Researcher: The binder covers a patch of helices, strands and loops, with both nonpolar and charged side chains, on a GyrI-like small molecule binding domain-containing protein from Bacteroidota.

The target sequence is: MFTVKKIKAPVHIYFITQYPFPAGISKAWLELESYISERAGIKFYGVFDGQQYLAGCDSPNKLSVSRESLQEYIIPAGTYLAHTIHNWQDKKELIALTFQRMEEEPGCDKDSEDIEFYRSNTELVCLKSMK

The starting design, a 72-residue minibinder, is: NKMSKKELRMLLAQIVGAGAITEESIERFASQFSGEKREAAISSLKKMLEMQKSGDPSIDEAAAELMKELGL

Here is the predicted structure of the unmutated complex.
Amino acid sequence: MFTVKKIKAPVHIYFITQYPFPAGISKAWLELESYISERAGIKFYGVFDGQQYLAGCDSPNKLSVSRESLQEYIIPAGTYLAHTIHNWQDKKELIALTFQRMEEEPGCDKDSEDIEFYRSNTELVCLKSMK
Amino acid sequence: NKMSKKELRMLLAQIVGAGAITEESIERFASQFSGEKREAAISSLKKMLEMQKSGDPSIDEAAAELMKELGL
Repeated sequence: MFTVKKIKAPVHIYFITQYPFPAGISKAWLELESYISERAGIKFYGVFDGQQYLAGCDSPNKLSVSRESLQEYIIPAGTYLAHTIHNWQDKKELIALTFQRMEEEPGCDKDSEDIEFYRSNTELVCLKSMK
Repeated sequence: NKMSKKELRMLLAQIVGAGAITEESIERFASQFSGEKREAAISSLKKMLEMQKSGDPSIDEAAAELMKELGL
């Protein structure tokens, strides 16, 4: 069951590189995580545009890499379908199925990016833009 | 229910990237295809399962080749 979430202000996500599928997910996370020694207080995001995947975070100052090496993705303000996957690390196959189900919802922007918000170690919020 | 190409790419990447190739996940993925494409998915994923067991880094290239074969 999906809820509707209003994002009131753009969310700025910083990442190093986008990677093409299928290898892109593991490479993106390994690369981002290689620059992090302290995870506390950092919010992590995955974004998939249908061809490339990025792994990013909200805290560029906590990455041990120069700001010039970082790229920025902006989640626009707006209305989103939302669904939380609990204990997501044991259920990664549900991620694709969740976005598939969201694309079947009336009002979903099927062409928008799949947004993975890792709210905690146990909660992954799947977000998909509405029109 | 057939998944979109976008989400089939994600599903395959999650199975392979998590080291979660099993007989169950192979059938779940392959069930999205029929005929020769289904057989190719099963055959390639079984080969990738052996790569997973041995830690063969070629598994990502094999997954990419399967995506091309399946039109993903």

Modeller: The binder meets that patch mainly through helix 1, with further contacts from helices 2 and 4 and its opening loop. All structures and effects on binding here are computed predictions, not measurements.

Researcher: In binder helix 1, M10 touches the target's F21, I25, F48, Y53 and A96. What does M10Q do?

Modeller: Predicted binding is far weaker, and the variant has no reliable placement. A polar amide probably suits this largely hydrophobic pocket poorly.

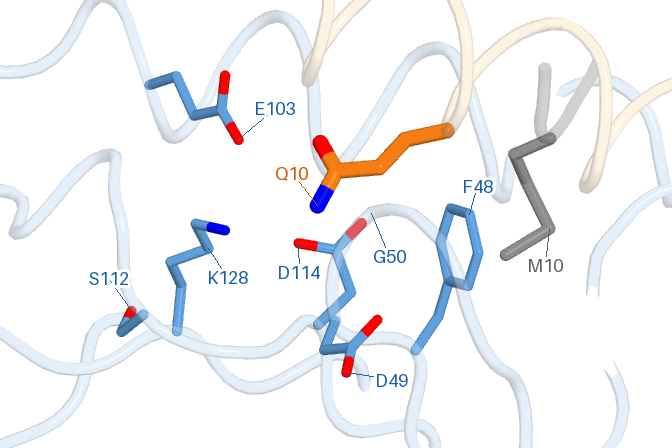
M10Q with target F48, G50 and D114, showing the old side chain in gray, the new one in orange and target residues in blue. The close-ups each come from a single predicted structure, whose polar contacts are dashed; a bond that most other predictions lack is treated as absent in the text.

Researcher: One turn along, A13 rests against target F21 and P22. What about A13F?

Modeller: It is a poorer predicted binder, with an uncertain position on the target. There may be too little room for a ring.

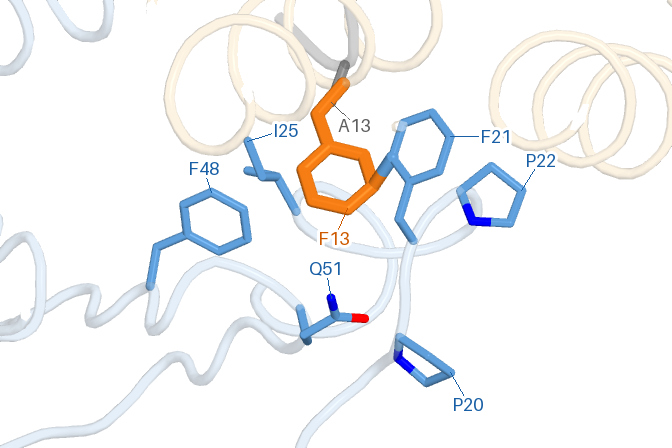
A13F with target F21, P22 and I25.

Researcher: G17, also in helix 1, makes no consistent target contact. How does G17D fare?

Modeller: Predicted binding is stronger, making this the best design so far. The aspartate hydrogen bonds to target S26, which plausibly adds an anchor where glycine has no side chain to offer.

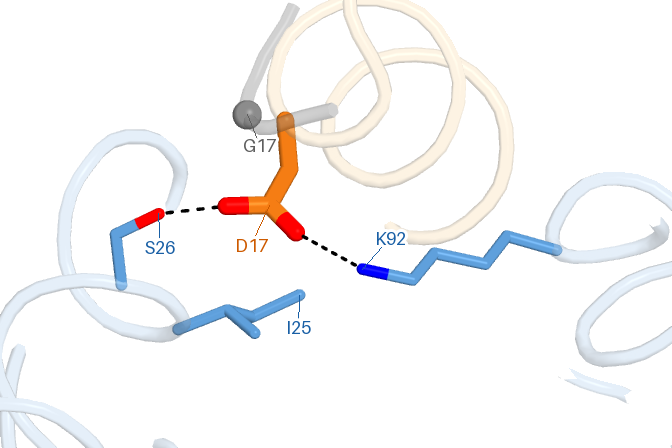
G17D with target I25, S26 and K92.

Researcher: With D17 in place, M10 touches target F48, Y53 and A96. What happens with M10F?

Modeller: The mutation is predicted to be helpful and is carried forward. The ring keeps those neighbours and reaches target F21, I25, I95, F99 and D114, so it seems to fill the pocket more fully. Binder Q14 also gains a hydrogen bond to the backbone of target A96.

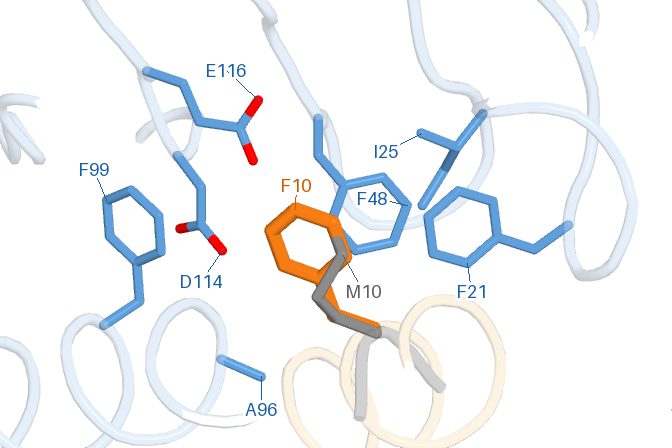
M10F with target F21, I25, F48, A96 and F99.

Researcher: D17 touches target I25 and hydrogen bonds to S26, while D60 in binder helix 4 touches target A23. And D17P/D60N?

Modeller: That variant is a far poorer predicted binder and cannot be placed with confidence. Proline removes the carboxylate and may distort helix 1, but its effect cannot be separated from that of D60N.

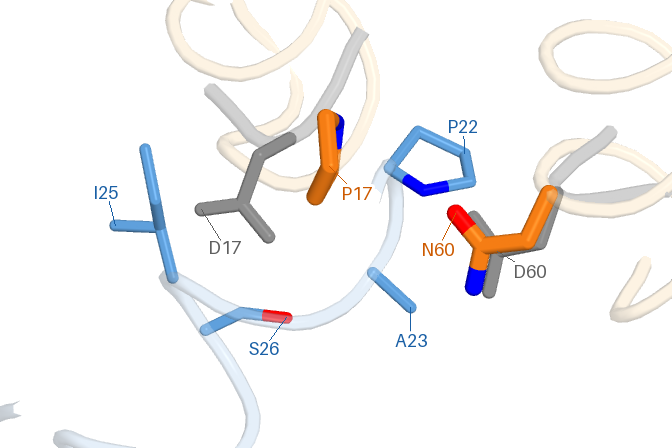
D17P/D60N with target P22, A23, I25 and S26.

Researcher: R9 in helix 1 hydrogen bonds to the backbone of target G50. What follows from R9E?

Modeller: Predicted binding is much weaker, with no dependable pose. Glutamate's side chain cannot donate a hydrogen bond to a backbone carbonyl as arginine's can, which may explain the loss.

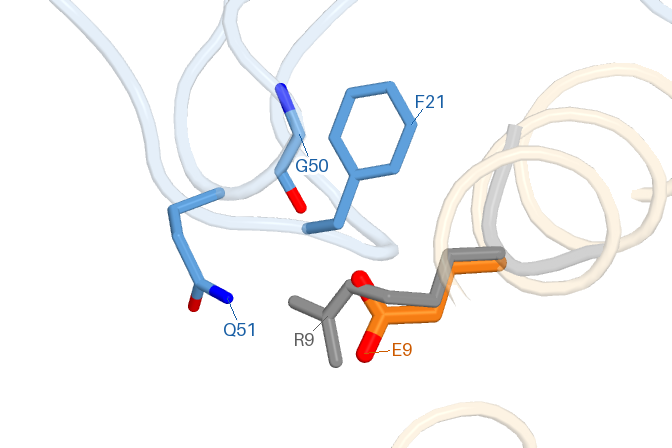
R9E overlaid on the earlier design's pose, with target F21, G50 and Q51.

Researcher: Binder A13 touches target F21 and P22, and A63 in helix 4 meets that same proline. How about A13Y/A63N?

Modeller: The pair is predicted to be very harmful, and its placement is unresolved. Crowding at position 13 would agree with A13F, although the larger, polar N63 could contribute too.

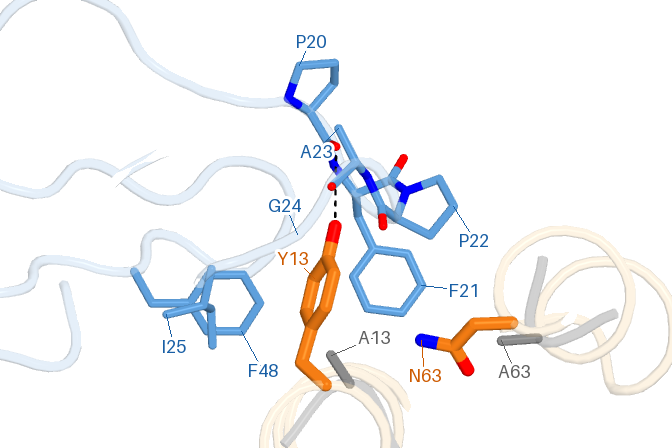
A13Y/A63N with target F21, P22 and A23.

Researcher: K6 in helix 1 lies against target F48 and G50, hydrogen bonds to the S112 backbone and forms a salt bridge with D114, close to the like-charged K128. What does K6S do?

Modeller: It gives a much poorer predicted binder with no settled pose. Serine is uncharged and probably too short to reach lysine's partners.

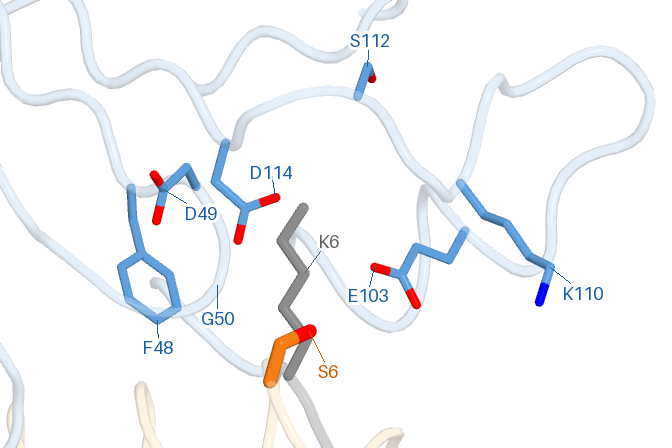
K6S overlaid on the earlier design's pose, with target F48, S112 and D114.

Researcher: Q14 in helix 1 touches target I95 and hydrogen bonds to the A96 backbone. And Q14Y?

Modeller: Predicted binding is far weaker, and no new contacts can be trusted. A rigid ring may not fit where the slender amide reaches the backbone.

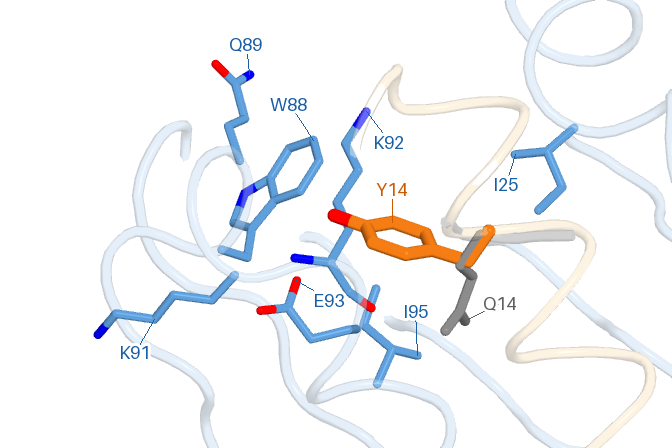
Q14Y overlaid on the earlier design's pose, with target K92, E93 and I95.

Researcher: Back at binder K6, with its salt bridge to target D114 and hydrogen bond to S112, what about K6R?

Modeller: It is predicted to be very harmful, leaving the binding arrangement uncertain. Positive charge alone seems insufficient, and arginine's broader tip may fit badly where lysine's compact one sits.

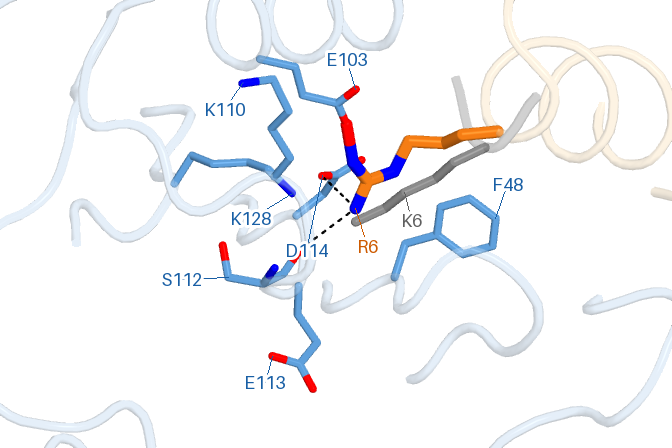
K6R with target F48, S112, D114 and K128.

Researcher: K6F/F10Y changes both that lysine and the binder's ring in the pocket around target F21, F48 and F99. What is the outcome?

Modeller: The variant is a far poorer predicted binder, without a credible pose. It removes lysine's charge and adds a hydroxyl to the pocket residue, and either could be costly.

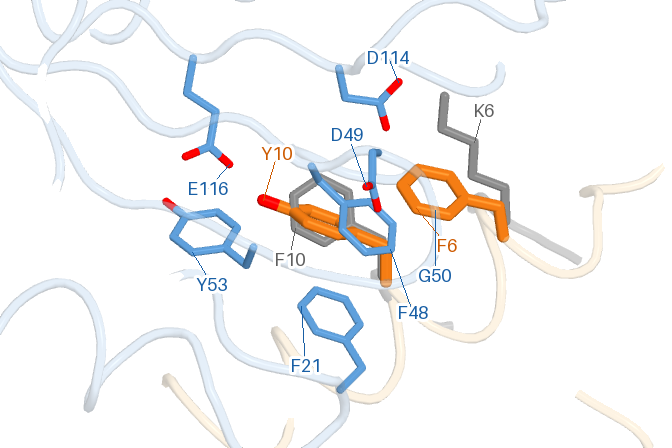
K6F/F10Y overlaid on the earlier design's pose, with target F21, F48, Y53 and D114.

Researcher: What does A13S do, where the binder's alanine meets target F21 and P22?

Modeller: Predicted binding is weaker. Serine keeps both contacts and adds a hydrogen bond to the P22 backbone, but binder F10 loses target D114, and binder Q14 loses its I95 contact and A96 hydrogen bond. The new bond may come at the price of shifting the helix.

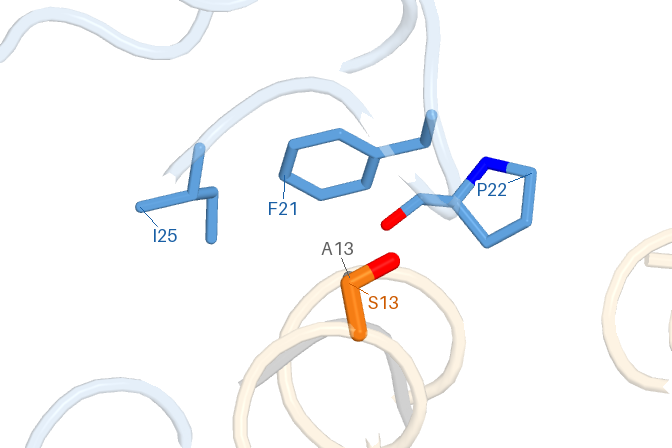
A13S with target F21, P22 and I25.

Researcher: Binder Q14 engages target I95 and A96, and R28 in binder helix 2 leans on target L97. How does Q14D/R28A fare?

Modeller: Predicted binding is much weaker, with no clear placement. Aspartate is shorter and lacks glutamine's hydrogen bond donor, while alanine probably cannot reach L97. Neither mutation can be blamed alone.

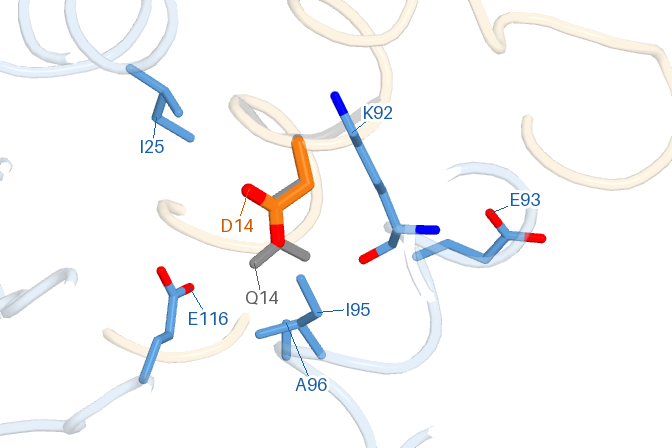
Q14D overlaid on the earlier design's pose, with target K92, E93, I95 and A96.

Researcher: E7 in helix 1 touches target F99 and Q100, near the acidic E103 and D114, and binder D60 touches target A23. What about E7R/D60Y?

Modeller: This is a better predicted binder and becomes the best design so far. R7 keeps the old contacts and forms salt bridges with E103 and D114, though it lies near target K128. Y60 covers target P22 as well as A23. Turning repulsion into attraction and broadening the packing could both help, but their shares are unknown.

Elsewhere, binder K6 gains a salt bridge to target E103 and a hydrogen bond to the K110 backbone, and binder Q14 reaches target K92. Binder M3 loses target L97, and binder S4 loses its hydrogen bonds to target Q100.

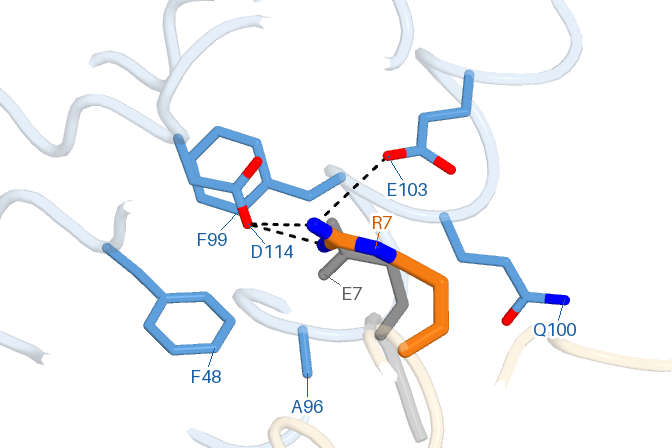
E7R with target F99, Q100, E103 and D114.

Researcher: Binder F10 now contacts target F21, I25, F48, A96, F99 and D114. What happens with F10A?

Modeller: It is predicted to be very harmful. Alanine reaches only F48, presumably leaving the pocket mostly empty. Binder K6 trades target K110 for S112 and D114, and binder Q14 loses target K92 and E93.

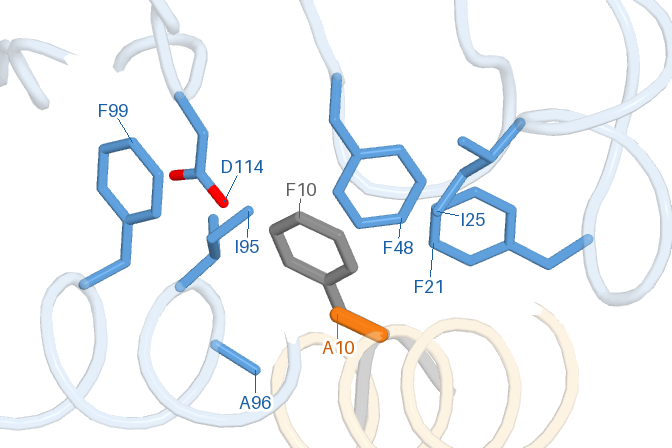
F10A with target F21, I25, F48 and F99.

Researcher: Binder R7 pairs with target E103 and D114. And R7D?

Modeller: Predicted binding is far weaker, and the pose is unreliable. Aspartate likely restores the repulsion from those acids, with less reach than glutamate toward target F99 and Q100.

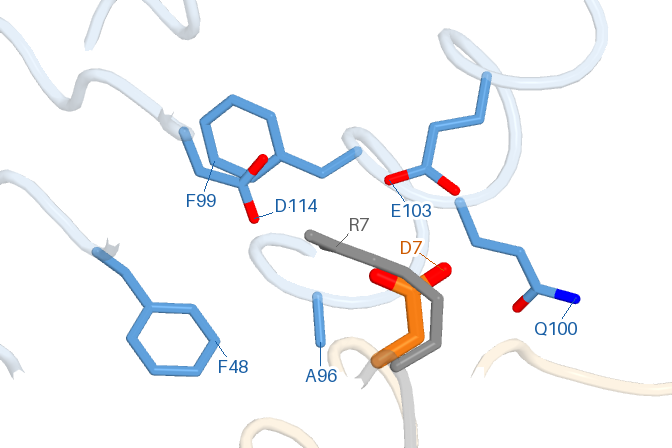
R7D with target F99, Q100, E103 and D114.

Researcher: Binder F10 sits in the pocket, while A20, in a binder loop, only grazes target E93. What does F10Y/A20H do?

Modeller: It makes a much poorer predicted binder. Y10 keeps most pocket contacts and hydrogen bonds to target E116, and H20 touches target D90. However, binder Q14 loses target K92 and E93, and binder Y60 loses target P22. Accommodating the hydroxyl may displace the binder, though H20 could also be responsible.

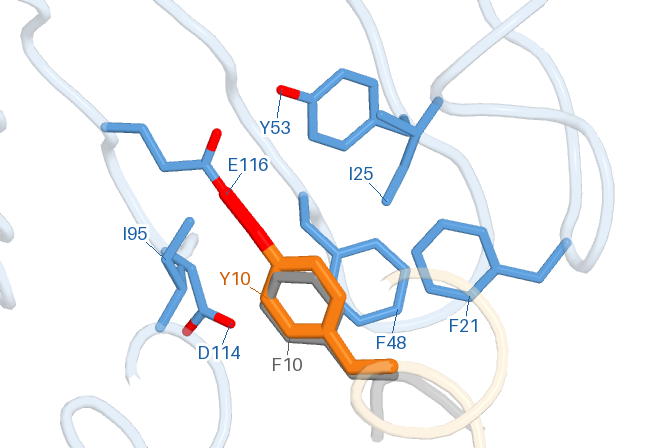
F10Y with target F21, I25, F48 and E116.

Researcher: Binder Y60 lies over target P22 and A23. How about Y60L?

Modeller: Predicted binding is weaker. Leucine retains only A23, suggesting that a flat aromatic face against the proline ring is useful.

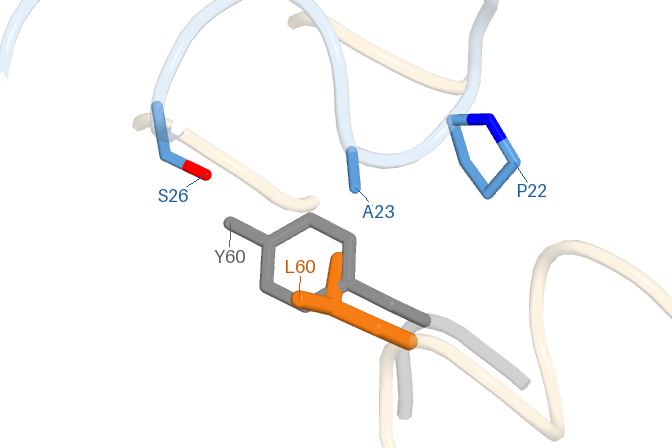
Y60L with target P22, A23 and S26.

Researcher: Binder D17 touches target I25 and hydrogen bonds to the S26 backbone. What comes of D17Y?

Modeller: The mutation is predicted to be very harmful. Tyrosine touches S26 without the hydrogen bond, binder Q14 loses target E93, and binder R28 loses target L97. A short hydrogen bond acceptor seems to suit this site better than bulk.

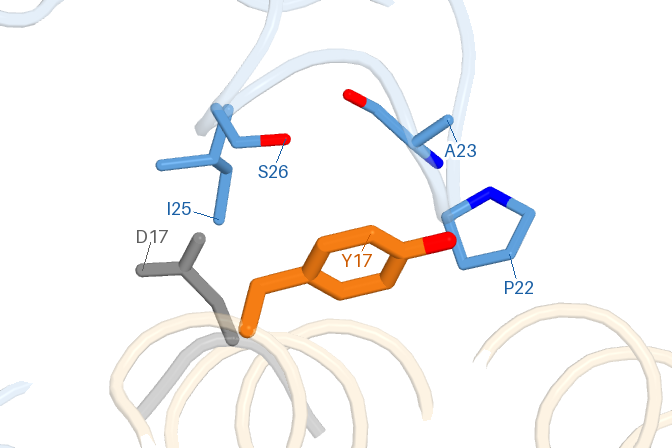
D17Y with target I25 and S26.

Researcher: Which design is best overall?

Modeller: The one carrying E7R/M10F/G17D/D60Y. It is a far better predicted binder than the start, with moderate confidence in its modelled interface.

Its sequence is: NKMSKKRLRFLLAQIVDAGAITEESIERFASQFSGEKREAAISSLKKMLEMQKSGDPSIYEAAAELMKELGL

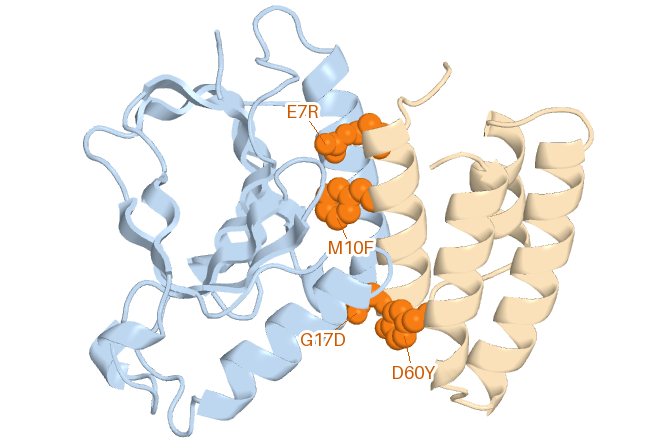
The final complex, with the target in pale blue, the binder in pale orange and side chains that differ from the start as orange spheres.

Researcher: What does this target want from a binder?

Modeller: The predictions favor an interface carried by helix 1, with phenylalanine at position 10 filling the pocket lined by target F21, I25, F48, A96 and F99. Toward the target's acidic E103 and D114, they favor lysine specifically at 6 and arginine at 7. Binder R9, Q14 and D17 supply hydrogen bonds to the target backbone, while a small alanine at 13 and an aromatic ring at 60, in helix 4, sit against target P22.

They disfavor a small or polar residue at 10, acids at 7 or 9, and bulky rings at 13, 14 or 17. An added hydrogen bond, as with serine at 13, is not favored when it comes with the loss of neighbouring contacts.